Interviewer: What is the target?

Designer: It is the Spy protein from Oscillatoriaceae, possibly just one domain of it. The site is largely helical, with hydrophobic side chains among many arginines and lysines.

Interviewer: The target sequence is MLFSRSSVITFLTLSISAVAIASPRPWLSQTTSPNPNERSNRTNQDVPKWIQKVNLTPAQTQRMQTISSKYRNDISASAKALRQAQFELGQMLGSDASLDSLRQKHRQVEVLKQKVGQLRFESLLEMREVLSPEQRRQVAQNIQNRIKMRKERDSRLLQMQPPQKTQLPD

The starting design, a 68-residue minibinder, is DDDDPGDAPLNEFLDALIASGSDDPWEVLEAVVRRNPPSPEQMFAIQWAAATFDANRELIEEIRRLRQ

How should we read the results?

Designer: All structures and effects on binding come from a prediction model, not from laboratory measurement. Each trial mutates the reference, meaning the best design so far, and is compared with it.

Interviewer: Trial 1 makes Q42L and Q47L in the binder's third helix. Q42 touches target D46 and P48, hydrogen bonding to the D46 backbone, while Q47 lies against target R120 and L124.

Designer: Predicted affinity is about the same, so the reference stays. The binder shifts, L42 keeps only P48, and L47 keeps both partners. Neither glutamine seems essential.

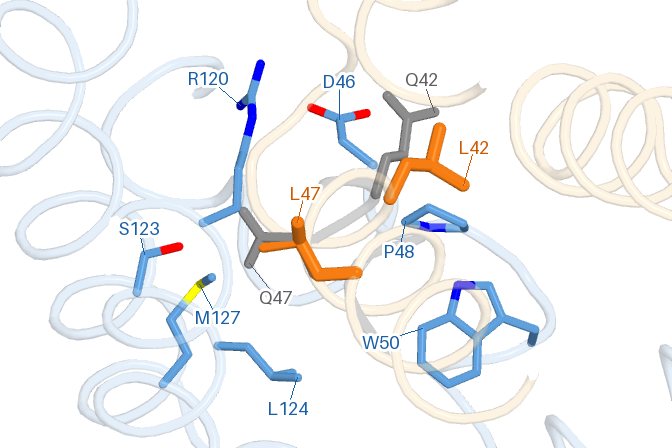
Q42L and Q47L near target D46, P48, R120 and L124, with old side chains gray, new ones orange and target residues blue. Throughout, dashed lines are the polar contacts of just the one model drawn; the discussion ignores those that don't recur across predictions.

Interviewer: Trial 2 pairs A31E in helix 2 with P40A in helix 3. A31 has no lasting target partner, and P40 rests against target Q65 and S68.

Designer: The calculation favors this pair, and it becomes the reference. A40 keeps Q65, E31 grazes target L14, and binder L10 and L14 pick up target W50 and I147, respectively. Alanine may let the start of helix 3 settle better, though both mutations could contribute.

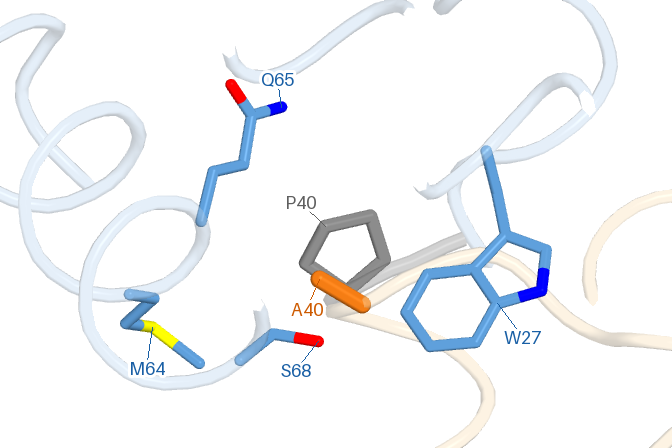
P40A with target M64, Q65 and S68.

Interviewer: Trial 3 is D15K and L59A. In helix 1, D15 forms a salt bridge with target R150. In helix 3, L59 meets target I147, K148 and K151.

Designer: Predicted affinity is lower, and both are dropped. K15 only brushes R150, A59 loses its partners, and binder N11 lets go of R150. Either the charge reversal beside an arginine or the lost hydrophobic contact could be responsible.

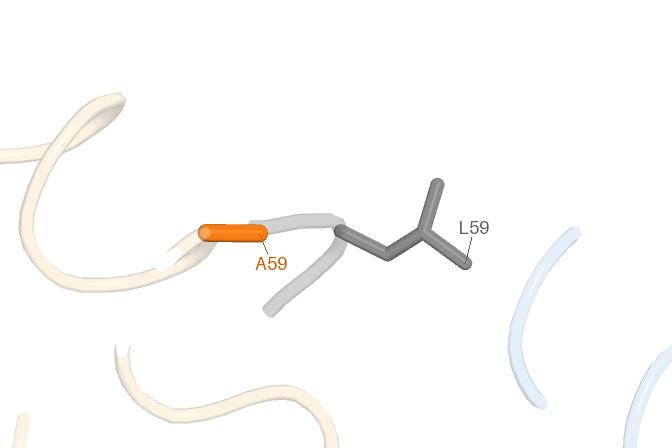
L59A, with the old binder laid onto the new pose and no target residue close enough to draw.

Interviewer: Trial 4 brings P5I in helix 1 and I60V in helix 3. The old residues just graze target Q45 and I147, respectively.

Designer: The calculation strongly disfavors them, so the reference holds. Neither new residue keeps a target contact, and binder N56, L59 and I63 lose contacts along the target's I147 to K151 stretch. Such faint original contacts don't explain so large a drop.

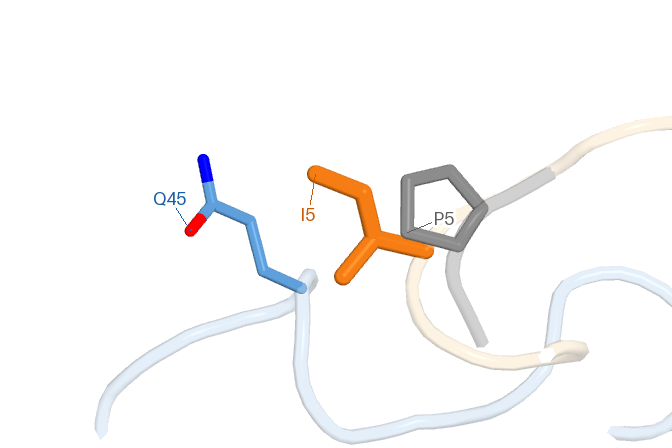
P5I beside target Q45.

Interviewer: Trial 5 puts two tyrosines into helix 3, A45Y and L59Y. A45 sits against target W50, and L59 against target I147, K148 and K151.

Designer: Predicted affinity falls, and neither is kept. Y45 adds I143, while Y59 hydrogen bonds to target R150 and D154 but leaves I147 and K148. The binder moves and helix 1 loses several contacts, so the rings may be too bulky.

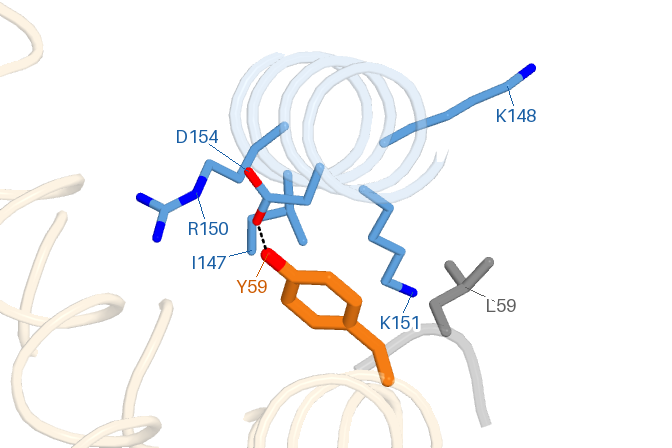
L59Y among target I147, K148, R150, K151 and D154.

Interviewer: What about trial 6, D7A and P37L? D7, in helix 1, touches target P48, hydrogen bonds to W50 and the K49 backbone, and pairs with R146. P37 is in a loop without target partners.

Designer: This variant is disfavored by the calculation and set aside. A7 retains only a contact with W50, and L37 finds none. Losing the aspartate's polar network is a plausible cause, though replacing a loop proline may also cost something.

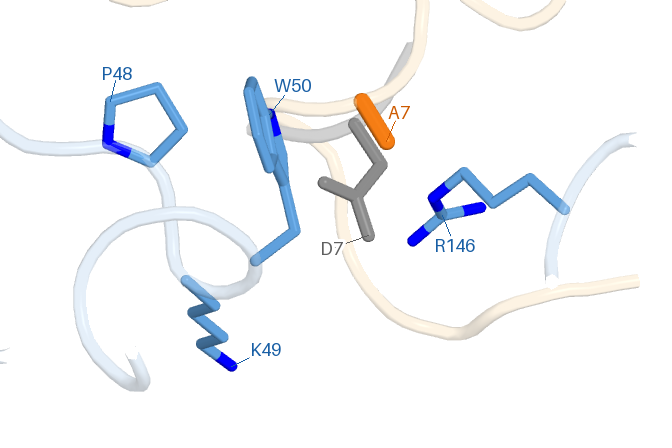
D7A with target P48, K49, W50 and R146.

Interviewer: Trial 7 changes that aspartate differently, with D7E, and adds L14F. Binder L14, also in helix 1, lies across target R146, I147 and R150.

Designer: Predicted affinity hardly moves, and the reference stands. E7 loses the hydrogen bonds but keeps the R146 salt bridge, while F14 keeps the leucine's partners. Beside trial 6, this suggests that charge matters more at position 7 than the exact bonding.

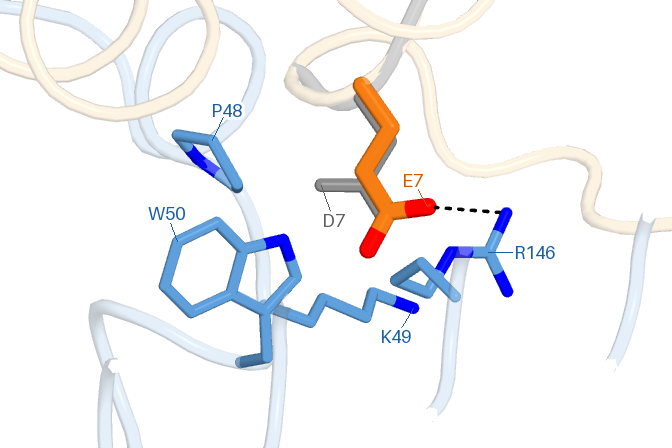
D7E near target P48, K49, W50 and R146.

Interviewer: Trial 8 is E30W and R34Y, both in helix 2. E30 touches target V116 and forms a salt bridge with R120. R34 lightly brushes target L14, I16 and A20.

Designer: The pair has lower predicted affinity and is discarded. W30 turns to target A79 and R83, and Y34 has no lasting partner. The new ring contacts probably fail to replace the charge pairing with R120.

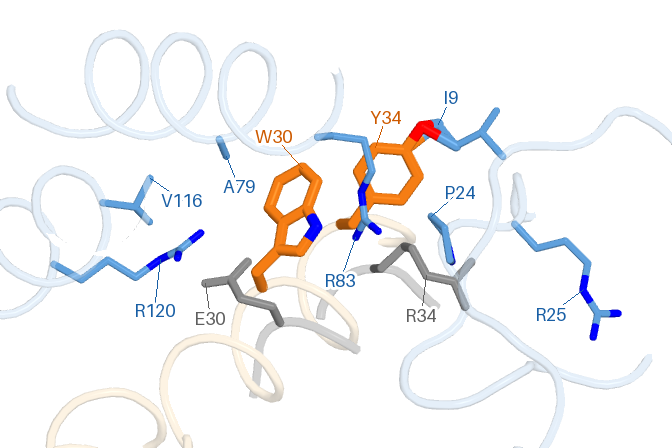
E30W and R34Y, with target A79, R83, V116 and R120.

Interviewer: Trial 9 introduces W26E in helix 2 and M43E in helix 3. W26 leans on target R120 and F121, and M43 also touches R120.

Designer: Predicted affinity is higher, and both carry forward into a new reference. E43 forms a salt bridge with R120 and a hydrogen bond with target S68, while E26 only skims target G117. Binder Q47 also gains a hydrogen bond to R120. Surrounding that arginine with acidic and polar groups likely helps, but neither mutation is tested alone.

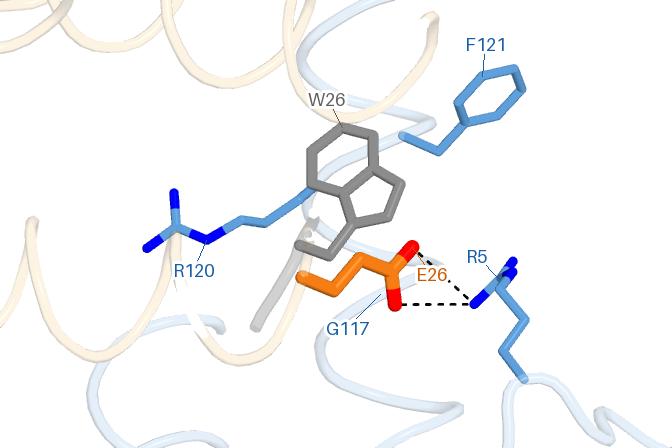
W26E near target G117, R120 and F121.

Interviewer: Trial 10 makes L14P and S20D in helix 1. Binder L14 covers target R146, I147 and R150, and S20 touches target I16.

Designer: The calculation disfavors this heavily, and the reference is unchanged. The model cannot place the binder reliably, so there are no new contacts to read. Proline lacks the backbone NH needed within a helix and may disrupt it, although S20D could share the blame.

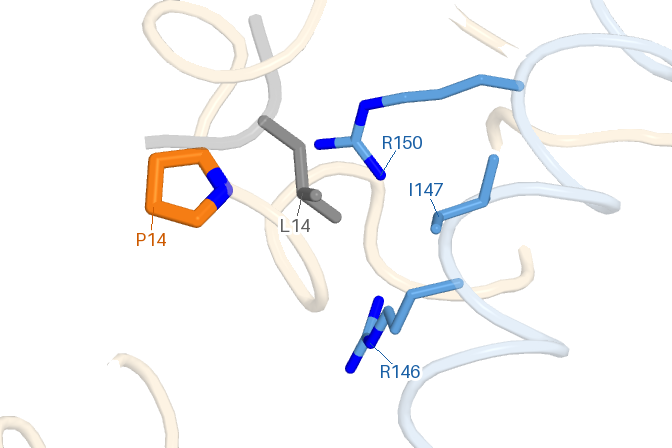
L14P, with the variant laid onto the earlier design's pose beside target R146, I147 and R150.

Interviewer: Trial 11 tries D4Y and A49L. D4, in the opening loop, touches target K49 and hydrogen bonds to its backbone. A49, in helix 3, just reaches target I143.

Designer: Predicted affinity is essentially level, so neither is adopted. Y4 touches K49 without the hydrogen bond, and L49 meets I143 and I147. Binder L10 and E30 lose contacts, which may offset the added hydrophobic packing.

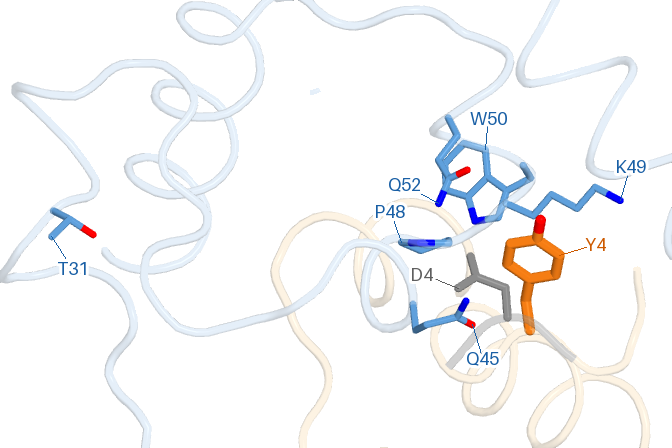
D4Y beside target P48, K49 and W50.

Interviewer: Trial 12 is L29Y and Q68L. L29, in helix 2, lies against target R120. Q68 ends the binder and has no target partner.

Designer: Predicted affinity drops, and the reference remains. Y29 still touches R120 and L68 remains free. Binder E26 gains a salt bridge to R120, but E30 loses its packing against V116 and R120. The ring may crowd this spot, though that packing is also lost without penalty in trial 11.

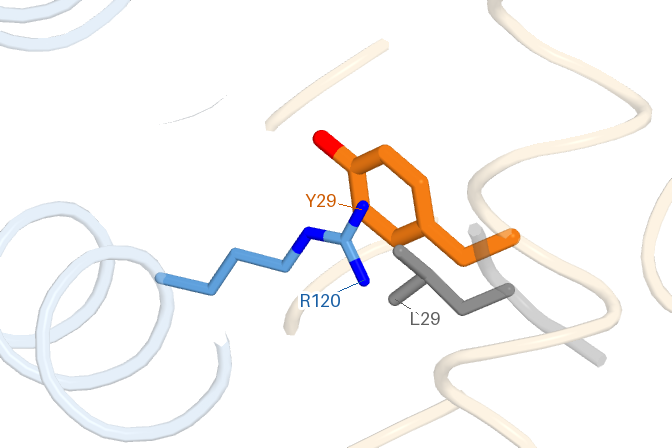
L29Y next to target R120.

Interviewer: Trial 13 combines E27K and L59M. E27, in helix 2, hydrogen bonds to target T10 and pairs with K113. L59 contacts target I147, K148 and K151.

Designer: The calculation has no real preference, so the reference stays. K27 loses both partners, suggesting they are dispensable. M59 keeps I147 and K148 and trades K151 for Q144. Methionine is plausibly a closer stand-in for leucine than alanine or tyrosine.

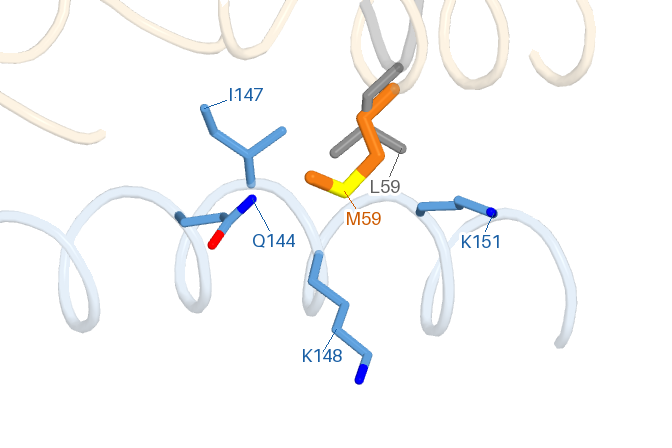
L59M among target Q144, I147, K148 and K151.

Interviewer: Trial 14 has A19D in helix 1 and I63A in helix 3. A19 has no target partner, and I63 touches target K151.

Designer: Predicted affinity is much the same, and they are not retained. D19 stays free, while A63 still reaches K151. The binder shifts and its L66 also meets K151, perhaps making up for the smaller side chain.

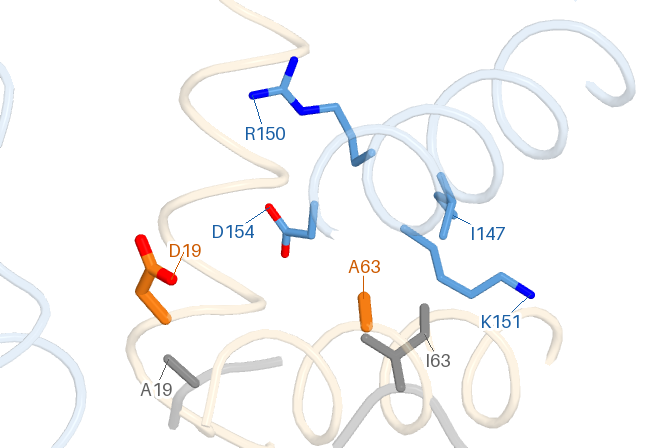
I63A and A19D, with target I147, R150, K151 and D154.

Interviewer: Trial 15 is E31A and E41L. E31, in helix 2, touches target S17, and E41, in helix 3, touches target P48.

Designer: Neither is kept, as predicted affinity barely changes. A31 loses its contact, while L41 nestles among target V47, P48, I51, L56 and M64. Binder E43 loses its bond to target S68 and E30 loses packing, possibly cancelling the benefit of that hydrophobic fit.

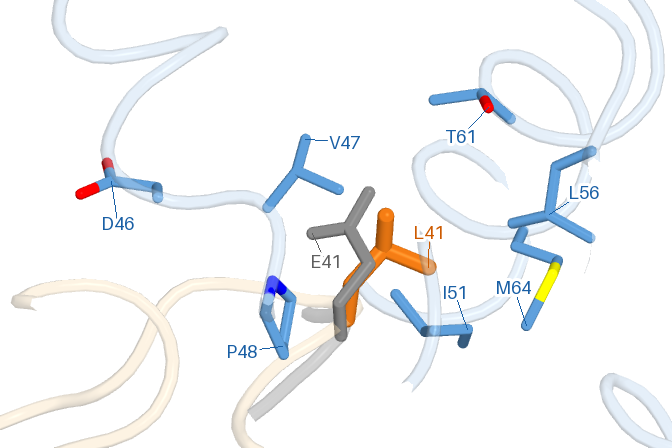
E41L among target V47, P48, I51, L56 and M64.

Interviewer: Trial 16 pairs E27F with N56R. E27 bonds to target T10 and K113, and N56, in helix 3, rests against target I147.

Designer: Predicted affinity is far lower, and both are rejected. F27 has no partner, R56 sits near the like charge of target K151, and the binder is displaced. Since E27K gives up the same bonds harmlessly, repulsion at position 56 is the likelier cause, though the phenylalanine may contribute.

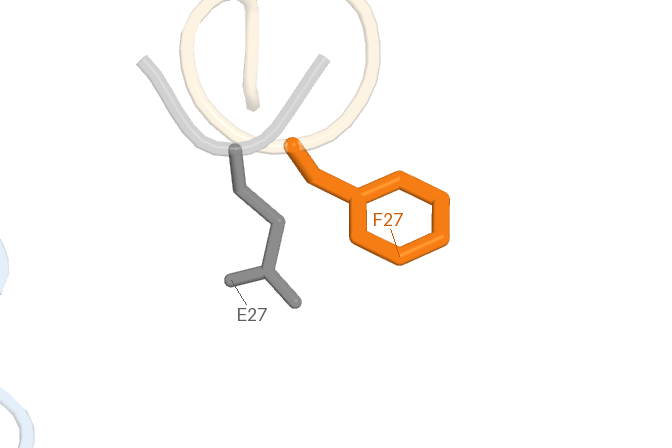
E27F, with the old binder laid onto the new pose and no target residue near enough to draw.

Interviewer: Trial 17 makes S22G and A40Q. S22 is a loop residue with no target partner, and A40, in helix 3, touches target Q65.

Designer: The calculation disfavors the pair, leaving the reference in place. G22 stays free, and Q40 adds a hydrogen bond to the Q65 backbone. The contacts don't readily explain the loss. Glycine may loosen the loop, or position 40 may prefer alanine's small size.

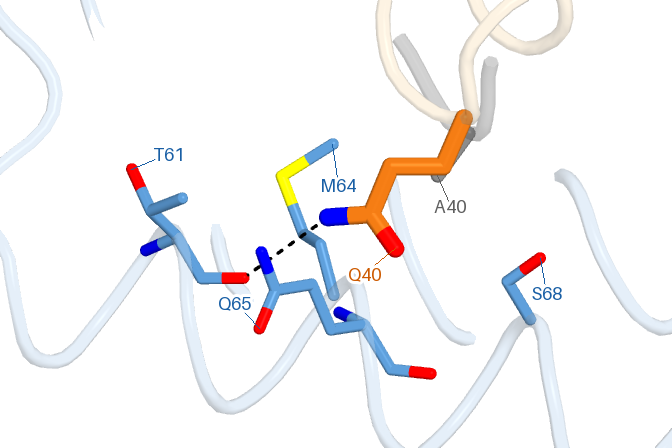
A40Q with target T61, M64, Q65 and S68.

Interviewer: Trial 18 is E31D and Q47E. E31 touches target S17, while Q47 lies against target L124 and R120 and hydrogen bonds to the arginine.

Designer: Predicted affinity is about equal, so the reference continues. D31 loses S17, and E47 keeps both partners, now with a salt bridge to R120. That arginine already pairs with binder E30 and E43, so another acid may add little.

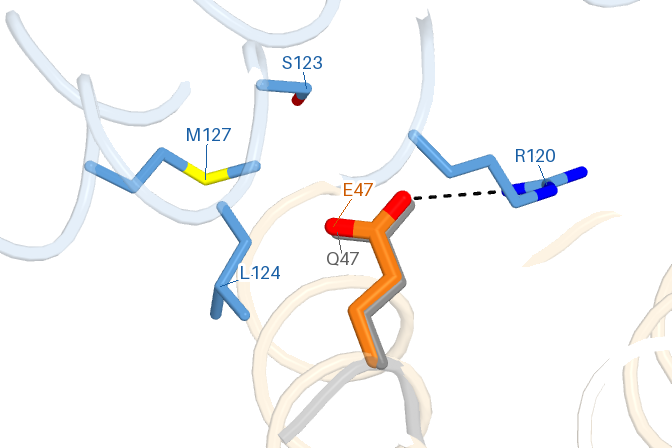
Q47E near target R120, S123, L124 and M127.

Interviewer: Trial 19 tries L29N in helix 2 and E43F in helix 3. L29 touches target R120, and E43 bonds to both R120 and target S68.

Designer: This gives lower predicted affinity and is not adopted. N29 still touches R120, but F43 gives up its polar bonds for contact with target M127. The binder shifts, and its Q47 loses the hydrogen bond to R120. Dismantling that network is a likely cause, though L29N may matter too.

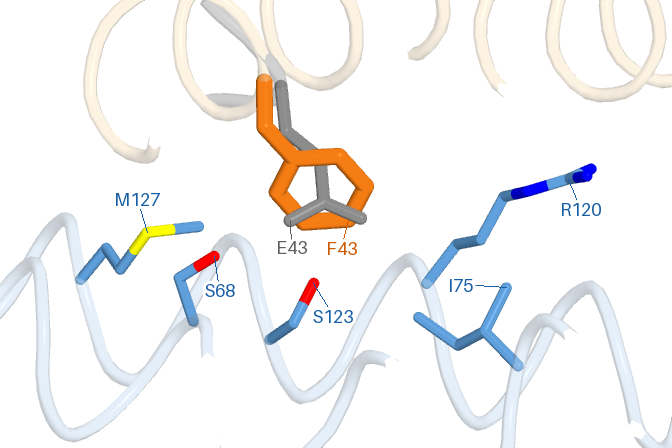
E43F with target S68, R120, S123 and M127.

Interviewer: Which design comes out best overall?

Designer: The reference from trial 9, carrying W26E, A31E, P40A and M43E. Its predicted affinity is far higher than the starting design's, and the model is confident in its interface.

Its sequence is DDDDPGDAPLNEFLDALIASGSDDPEEVLEEVVRRNPPSAEQEFAIQWAAATFDANRELIEEIRRLRQ

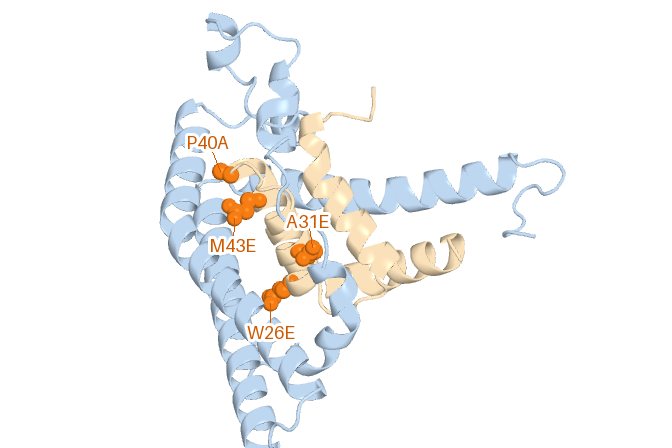
The final complex, with the target pale blue, the binder pale orange and side chains that differ from the start as orange spheres.

Interviewer: What does this target want from a binder?

Designer: The predictions favor a hydrophobic center with acidic flanks. Binder F44 and W48 form that center, against target residues including L124, M127, V139 and I143, although no trial tests them. Near target I147, the favored designs have leucine at binder positions 14 and 59, with phenylalanine tolerated at 14 and methionine at 59.

On the flanks, the predictions favor acids at binder positions 7 and 15, facing target R146 and R150, and at 30 and 43, facing target R120. They also favor keeping binder L29 and A40, while positions 31 and 47 accept several side chains.

The disfavored variants suggest avoiding proline within helix 1, positive charges facing target R150 or K151, and aromatic rings replacing the acids around R120. Extra contacts alone often bring no predicted gain. Because every mutation comes in a pair, each of these preferences remains an inference.